Q: How does a small helical protein grip a surface that mixes aromatic rings with amides and positive charges, where nonpolar groups need covering and polar ones need partners? That is the problem posed by this site on a TrfB transcriptional repressor domain-containing protein from Comamonadaceae.

The target is: MKLGPLDPGEFAALHLIAVRIGRLSEARIAAARLVIQEGKTYKYAAELHHVTAQAVWNTVARMNALLSAYREAKTLEAAEAGTRPKRGQPRPRSAQKKPALHEERRANS

The starting 90-residue minibinder is: DIEEILKELTELFEYAMEVIEKFEDGELSTAELAEHVGENAEHIFESYEDFKEYLEESGIDTEEYREELEDMEEFFEPMLILIEAAESEQ

This is the structural model for those sequences.
């Protein structure tokens, strides 16, 4: 599925990840940005940045995979922060619903 | 000649990418994707193999076209996965 426009801050994070972890060139990322954020065709972006259309498509796919990992990491980090008491902060009430597995383990012990 | 082969490959890849783009935009059904790209995939693979064979027969070092070859090779697996998924939904 085609990656849709992202909030600019999320795209900035994805860009950094694509460079440092994905090892994607700036030319490929710039072309992919035209597709993701501006809705340009793969051909248009490829011609502008002197890469192939399939390279742009592959880059978008790789960035989508990186985005999925990034979002999963953020979800896990948020869950960890919500279960750990912080100085001067009350616990979030509804976002901290305990998983059924956790309650089941208590009942079995 | 090499420029002609590369032009033909480029056109085949561009057609495949136009179809995939329409599918991703919701303009094509999965059946239409499988039909149009599936047939084109065979031509792309054959032309890719012909290109490699031409380089070898001409004594041209394939390293001169490593990026082009890798870009094509990176495309096949995702393309085949996409086609197989589309065919499975039929």
């Amino acid at each position: 599925m085609k990656l849709g426009p992202l909030d600019p801050g999320e795209f900035a994070a994805l860009h950094l990840i694509a460079v440092r972890i994905g090892r994607l060139s700036e030319a490929r990322i710039a072309a992919a940005r035209l597709v993701i954020q501006e809705g340009k065709t793969y051909k248009y972006a490829a011609e502008l940045h002197h890469v192939t259309a399939q390279a742009v498509w592959n880059t978008v796919a790789r960035m989508n995979a990186l985005l999925s990992a990034y979002r999963e990491a953020k979800t896990l980090e948020a869950a960890e922060a919500g279960t750990r008491p912080k100085r001067g902060q009350p616990r979030p009430r509804s976002a901290q619903k305990k998983p059924a597995l956790h309650e089941e383990r208590r009942a079995n012990s | 000649d090499i420029e002609e082969i590369l032009k033909e490959l480029t056109e085949l890849f561009e057609y495949a990418m136009e179809v995939i783009e329409k599918f991703e935009d919701g303009e094509l059904s999965t059946a239409e994707l499988a039909e149009h790209v599936g047939e084109n995939a065979e031509h792309i693979f054959e032309s890719y193999e012909d290109f490699k064979e031409y380089l070898e027969e001409s004594g041209i070092d394939t390293e001169e076209y490593r990026e082009e070859l890798e870009d094509m090779e990176e495309f096949f697996e995702p393309m085949l996965i996409l086609i197989e998924a589309a065919e499975s939904e039929q």

A: Every structure and outcome here is computed, and none is measured. The binder's first and third helices face the target around its Tyr42, Gln54 and Trp57. Each step is compared with the reference, the best design so far.

Q: Step 1 changes phenylalanine 13 to alanine and glutamate 74 to proline. Phe13 rests against target Gln54, while Glu74 grazes target Arg28 and Asn58. What is the effect on affinity?

A: Predicted affinity decreases, and the binder has no reliable placement. Losing the ring or putting proline inside a helix could each be responsible.

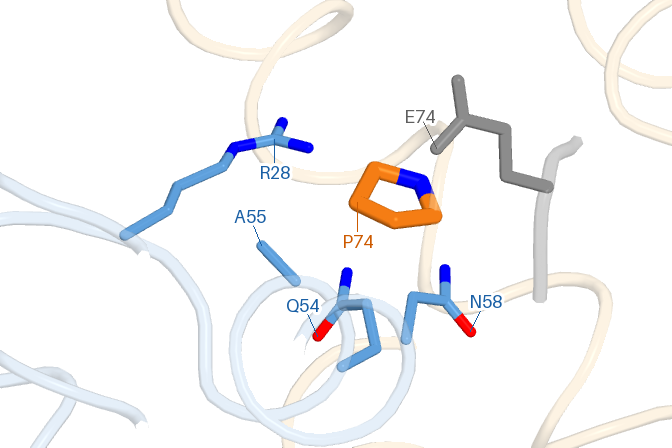
Glutamate 74 to proline near target Arg28 and Asn58, with the old side chain gray, the new one orange and target residues blue. Dashes in these pictures mark polar contacts in a single prediction; the text follows the consensus of the predictions, so the two can differ.

Q: Step 2 changes glutamate 24 to arginine and glutamate 74 to aspartate. Glu24 hydrogen-bonds to target Tyr42 and Trp57, and Glu74 is peripheral. Which way does affinity shift?

A: Downward, by prediction, with no dependable complex. Arginine cannot accept hydrogen bonds as glutamate does, though shortening residue 74 may also contribute.

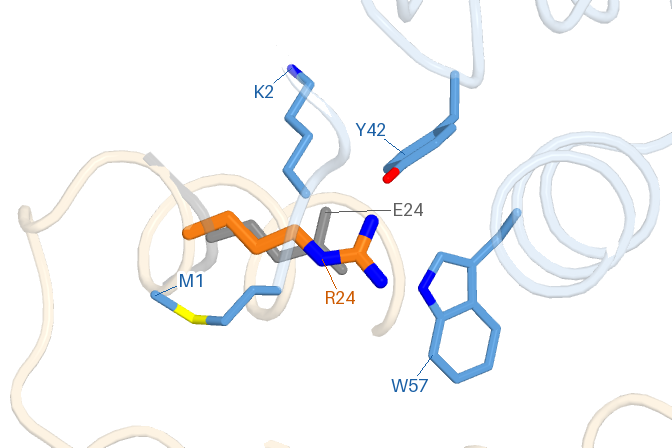
Glutamate 24 to arginine near target Lys2, Tyr42 and Trp57.

Q: Step 3 changes proline 78 to leucine. Pro78 lies against target Trp57. True or false: binding strengthens?

A: True, predicted binding improves, and this becomes the reference. Leu78 keeps Trp57 and also reaches target Asn58 and Ala61. Binder Glu67 gains a salt bridge to target Arg28, Asp71 gains a hydrogen bond involving backbone with Asn58, and Glu74 settles against Asn58. Leucine restores the backbone NH that proline lacks, so a more regular third helix may seat better.

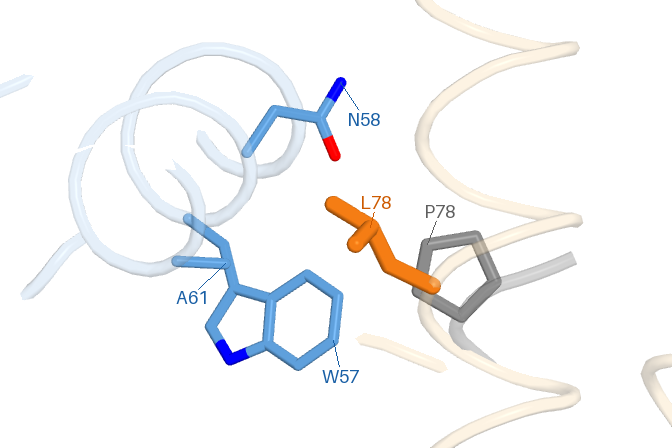
Proline 78 to leucine near target Trp57, Asn58 and Ala61.

Q: Step 4 changes aspartate 71 to tyrosine and phenylalanine 75 to tyrosine. Asp71 pairs with target Arg28, Phe75 lies against target Gln54 and Trp57, and both hydrogen-bond to Asn58. How does binding fare?

A: Predicted binding is badly impaired, and the docking is uncertain. Losing the charge pair could hurt, as could adding a hydroxyl to a closely packed ring.

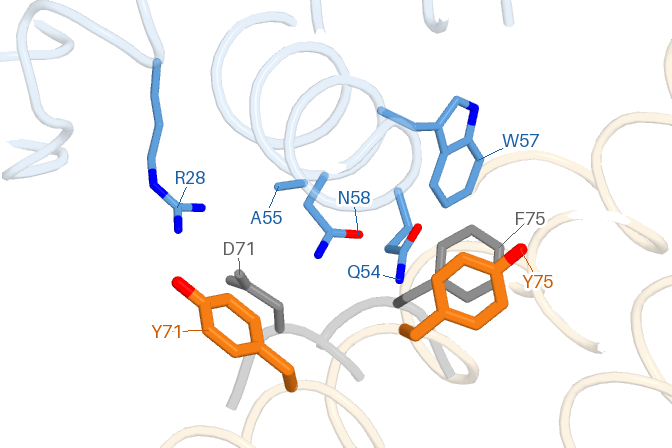
Aspartate 71 and phenylalanine 75 to tyrosine near target Arg28, Gln54 and Trp57.

Q: Step 5 changes aspartate 71 to glutamate and leucine 78 to tyrosine. Asp71 pairs with target Arg28, and Leu78 covers target Trp57, Asn58 and Ala61. Is the target held more firmly?

A: No, far less firmly in the prediction, which finds no convincing arrangement. The charge survives, so the extra length at 71 or the bulk at 78 may be the trouble.

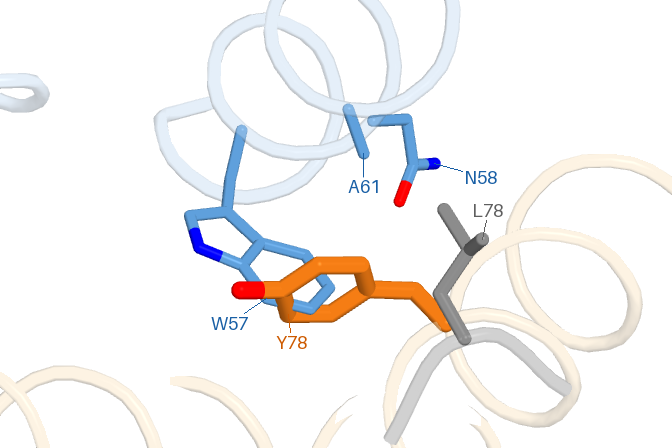
Leucine 78 to tyrosine near target Trp57, Asn58 and Ala61.

Q: Step 6 changes glutamate 21 to arginine, aspartate 71 to alanine and leucine 78 to phenylalanine. Their partners on the target include Tyr42, Arg28 and Trp57, respectively. Is that favorable?

A: No, it is predicted to be strongly unfavorable, without a trustworthy pose. A charge reversal, a deleted carboxylate and a larger side chain arrive together, so none can be singled out.

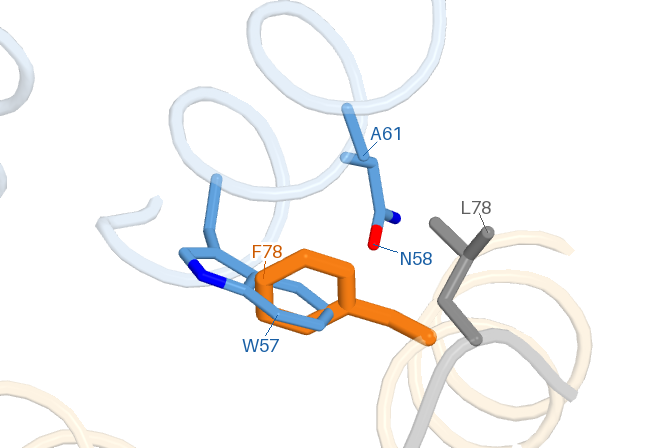
Leucine 78 to phenylalanine near target Trp57, Asn58 and Ala61.

Q: Step 7 changes isoleucine 20 to valine and aspartate 71 to arginine. Ile20 touches target Trp57, and Asp71 engages target Arg28 and Asn58. What happens to affinity?

A: Computed affinity falls sharply, and the placement is unreliable. Arg71 would face another arginine, making repulsion plausible, but valine's part is unknown.

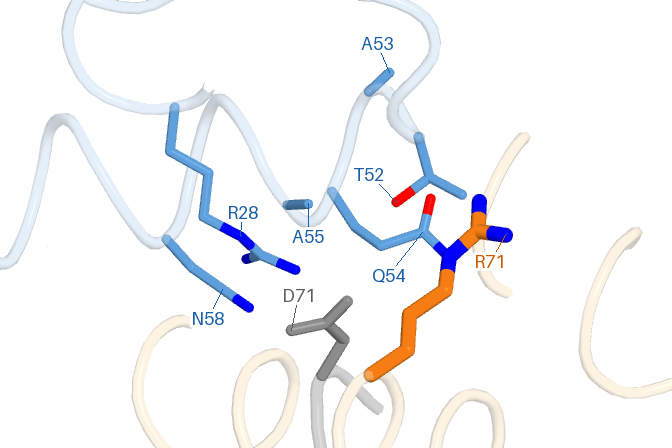
Aspartate 71 to arginine near target Arg28, Ala55 and Asn58.

Q: Step 8 changes phenylalanine 75 to serine and leucine 78 to serine. Both original residues lie against target Trp57. Does affinity move up or down?

A: Far down, by prediction, with no settled binding mode. Small polar side chains probably leave the tryptophan's indole ring poorly covered.

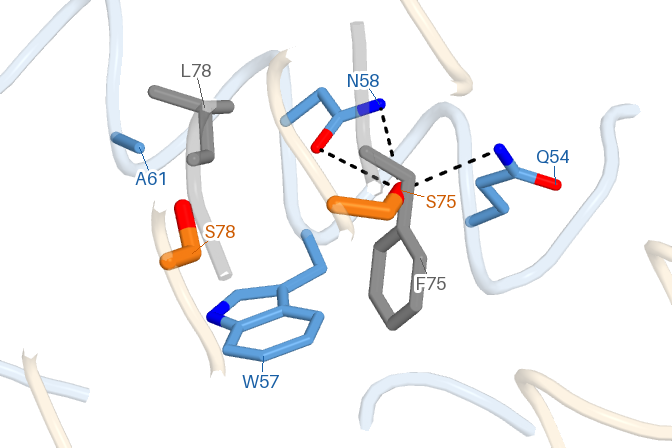
Phenylalanine 75 and leucine 78 to serine near target Gln54, Trp57 and Ala61.

Q: Step 9 changes phenylalanine 13 to methionine, glutamate 24 to arginine and phenylalanine 75 to tyrosine. Both rings touch target Gln54, and Glu24 hydrogen-bonds to target Tyr42. True or false: binding strengthens?

A: False; predicted binding is much weaker, and the complex is poorly defined. Arg24 and Tyr75 each appear in an earlier setback, but neither is tested alone.

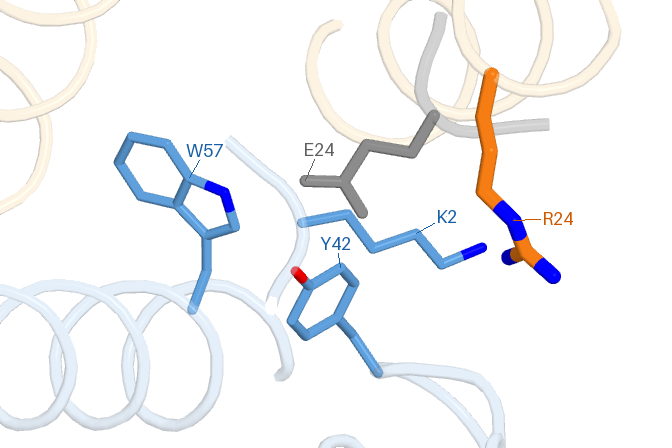
Glutamate 24 to arginine near target Lys2, Tyr42 and Trp57.

Q: Step 10 changes phenylalanine 75 to arginine and methionine 79 to glutamine. Phe75 presses against target Gln54 and Trp57, while Met79 only brushes Trp57. What is the binding outcome?

A: Severely impaired binding is predicted, with no credible docking. Both changes put polar groups beside the indole, where burying them may be costly.

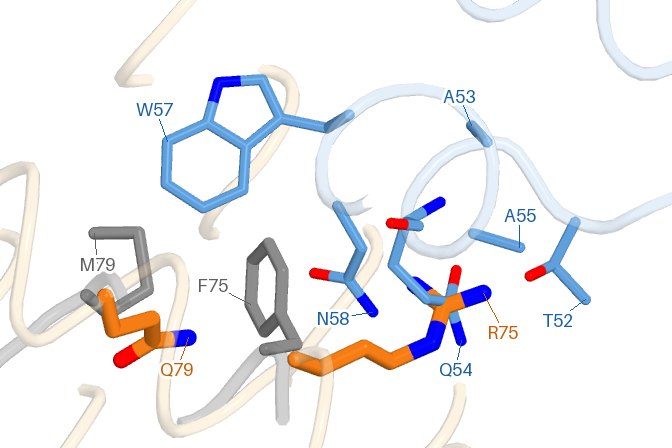
Phenylalanine 75 to arginine and methionine 79 to glutamine near target Gln54, Trp57 and Asn58.

Q: Step 11 changes isoleucine 20 to asparagine. Ile20 contacts target Trp57. Is the grip firmer?

A: No, the modelled grip is far weaker, and the pose is doubtful. This change stands alone, suggesting that an amide suits this nonpolar contact poorly. Asparagine is also a weak helix former.

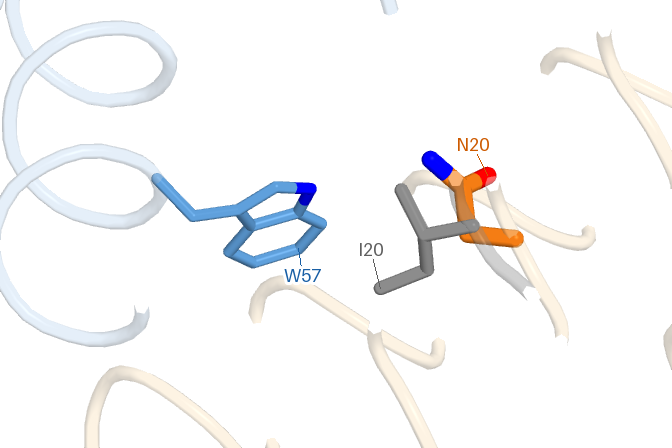
Isoleucine 20 to asparagine beside target Trp57.

Q: Step 12 changes phenylalanine 75 to tryptophan. Phe75 sits against target Gln54 and Trp57. Does that favor binding?

A: No, the prediction is strongly unfavorable and offers no reliable complex. Being aromatic is apparently not enough, and the space may be shaped closely to a phenyl ring.

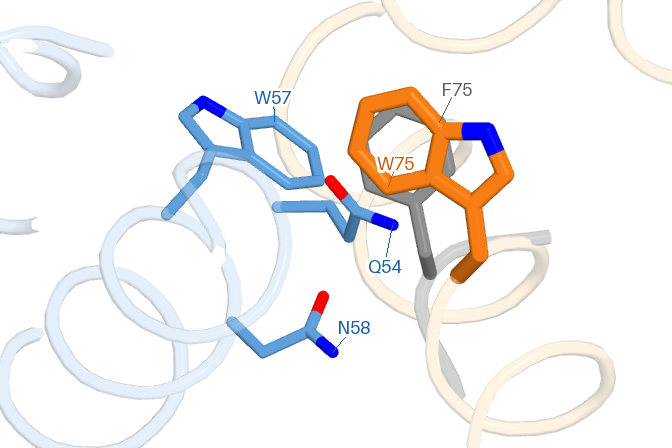
Phenylalanine 75 to tryptophan near target Gln54, Trp57 and Asn58.

Q: Step 13 changes glutamate 14 to lysine and isoleucine 20 to alanine. Glu14 has no lasting target contact, and Ile20 meets target Trp57. How is affinity affected?

A: Predicted affinity increases, and both changes enter the reference. Ala20 still touches Trp57, while Lys14 finds no steady partner. Binder Phe13 gains a backbone hydrogen bond with target Gln54, and Asp71 gains a hydrogen bond to target Thr52 and contact with Ala55. Binder Glu74 and Leu78 lose their packing with target Arg62 and Ala61, respectively. Small, helix-favoring alanine may let the binder reseat, though Lys14 could share the credit.

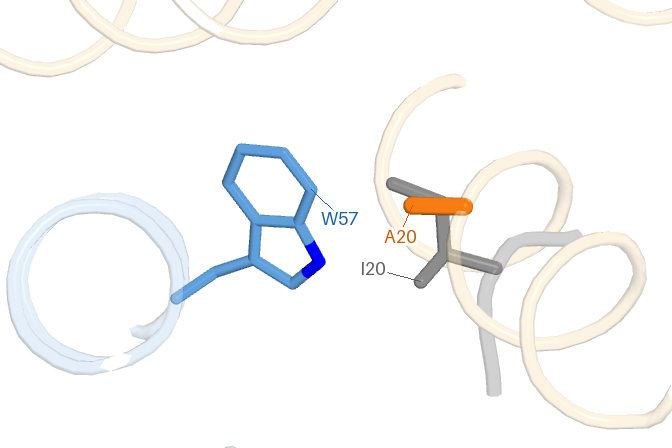
Isoleucine 20 to alanine beside target Trp57.

Q: Step 14 changes methionine 17 to valine and isoleucine 81 to lysine. Met17 touches target Tyr42, Ala53, Gln54 and Trp57, while Ile81 has no regular partner there. Where does affinity go?

A: Upward, by prediction, so both are carried forward. Val17 keeps the same neighbors, and Lys81 stays off the interface. Binder Glu21 gains contact with target Thr41 and a hydrogen bond to Tyr42's backbone. The hydrogen bonds from binder Phe13, Asp71 and Phe75 to target Gln54, Thr52 and Asn58, respectively, disappear. Compact valine may bring the first helix closer, but its effect cannot be separated from lysine's.

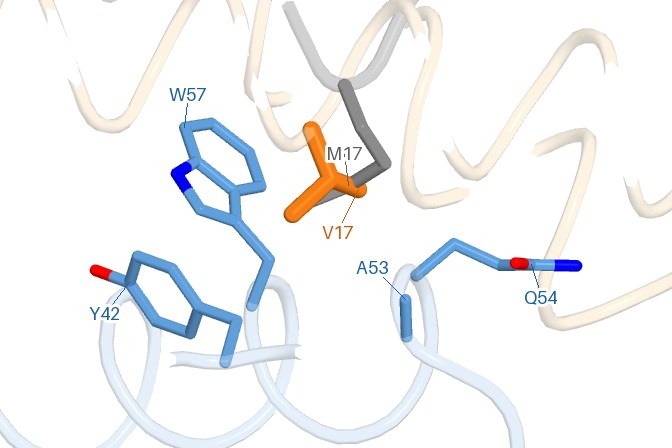
Methionine 17 to valine near target Tyr42, Ala53, Gln54 and Trp57.

Q: Step 15 changes glutamate 24 to glutamine and leucine 28 to isoleucine. Glu24 touches target Lys2 and hydrogen-bonds to Tyr42 and Trp57. Leu28, in a binder loop, has no persistent target contact. True or false: binding strengthens?

A: False; computed binding weakens greatly, with no secure placement. The lost charge or an altered loop could be involved.

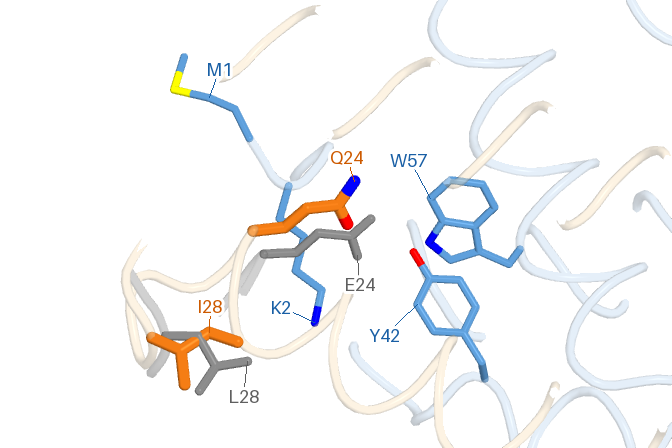
Glutamate 24 to glutamine and leucine 28 to isoleucine near target Lys2, Tyr42 and Trp57.

Q: Step 16 changes only glutamate 24 to glutamine, at that same contact with target Lys2, Tyr42 and Trp57. How does binding fare?

A: Predicted binding is greatly impaired, again without a dependable pose, so the loop change is not needed for the loss. In this particular reference, the carboxylate seems to matter.

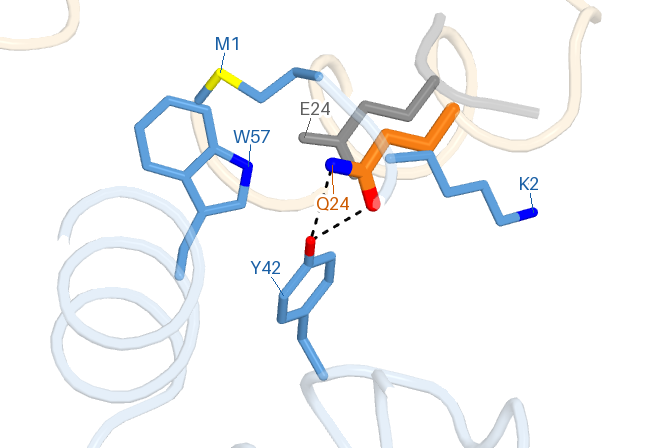
Glutamate 24 to glutamine near target Lys2, Tyr42 and Trp57.

Q: Step 17 changes lysine 14 to aspartate, glutamate 24 to glutamine and leucine 82 to methionine. Lys14 skims target Ala53, Glu24 hydrogen-bonds to target Tyr42 and Trp57, and Leu82 touches Trp57. Is the target bound more firmly?

A: Yes, more firmly by prediction, and all three join the reference. Gln24 keeps the Tyr42 hydrogen bond and lies against Lys2 and Trp57. Met82 retains Trp57, and Asp14 grazes target Lys43 and Ala53. Binder Phe75 regains its Asn58 hydrogen bond and Leu78 its Ala61 contact, while Val17 and Met79 leave Trp57 and Glu21 loses its bond to Tyr42's backbone.

Since glutamine alone is harmful, one or both companions apparently compensate. An acid near Lys43 or a flexible methionine might help, but the contacts do not explain the reversal.

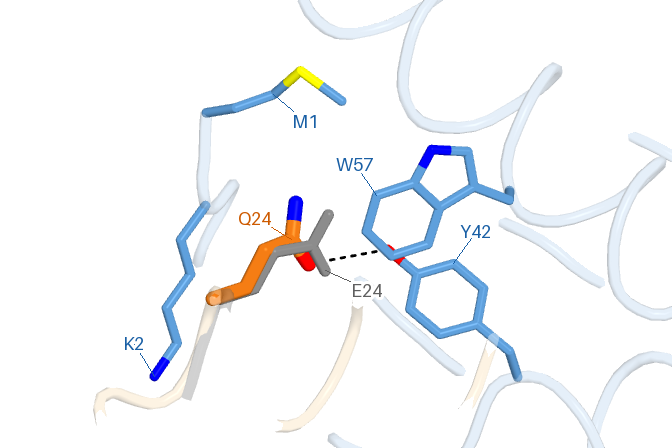
Glutamate 24 to glutamine near target Lys2, Tyr42 and Trp57.

Q: Step 18 changes alanine 20 to glutamate, glutamate 21 to methionine and phenylalanine 75 to valine. Ala20 touches target Trp57, Glu21 meets target Thr41 and Tyr42, and Phe75 lies against Gln54 and Trp57. Is that favorable?

A: No, it is predicted to be very unfavorable, with no convincing docking. A charge beside the indole and the missing phenyl ring are plausible causes, though neither is isolated.

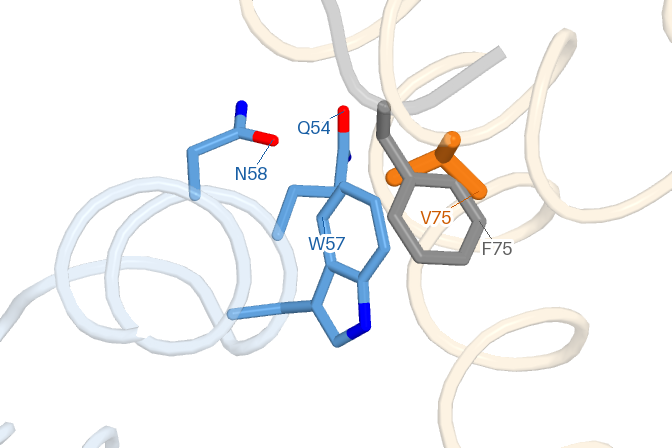
Phenylalanine 75 to valine near target Gln54, Trp57 and Asn58.

Q: Which design comes out best?

A: The one from step 17, which has a confidently modelled interface and far better predicted binding than the start. It carries Asp14, Val17, Ala20, Gln24, Leu78, Lys81 and Met82.

Its sequence is: DIEEILKELTELFDYAVEVAEKFQDGELSTAELAEHVGENAEHIFESYEDFKEYLEESGIDTEEYREELEDMEEFFELMLKMIEAAESEQ

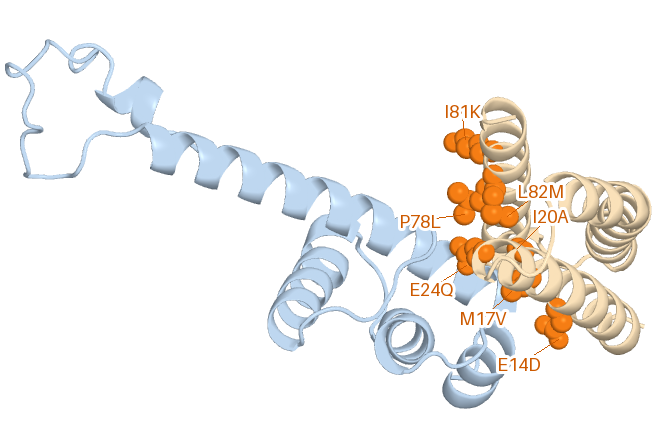
The final complex, with the target pale blue, the binder pale orange and side chains that differ from the start as orange spheres.

Q: What does this target want from a binder?

A: The predictions favor a closely fitted nonpolar surface around target Trp57, Gln54 and Ala61, supplied by binder Phe13, Val17, Ala20, Phe75, Leu78 and Met82. Leucine over proline at 78 is the only gain traced to a single change, and every design replacing Phe75 fares much worse.

Around that core they favor acids facing the target's positive charges: binder Asp25 with Lys2, Glu67 and Asp71 with Arg28, and Glu74 with Arg62. Binder Glu21 rests against target Thr41 and Tyr42. Position 24 suits a hydrogen-bond partner for Tyr42, either glutamate or, with Asp14 and Met82 present, glutamine.

The predictions argue against a polar residue at 20 or tryptophan at 75. Less certainly, because these changes come with others, they discourage replacing Asp71, placing arginine at 24, or putting rings or serine at 78.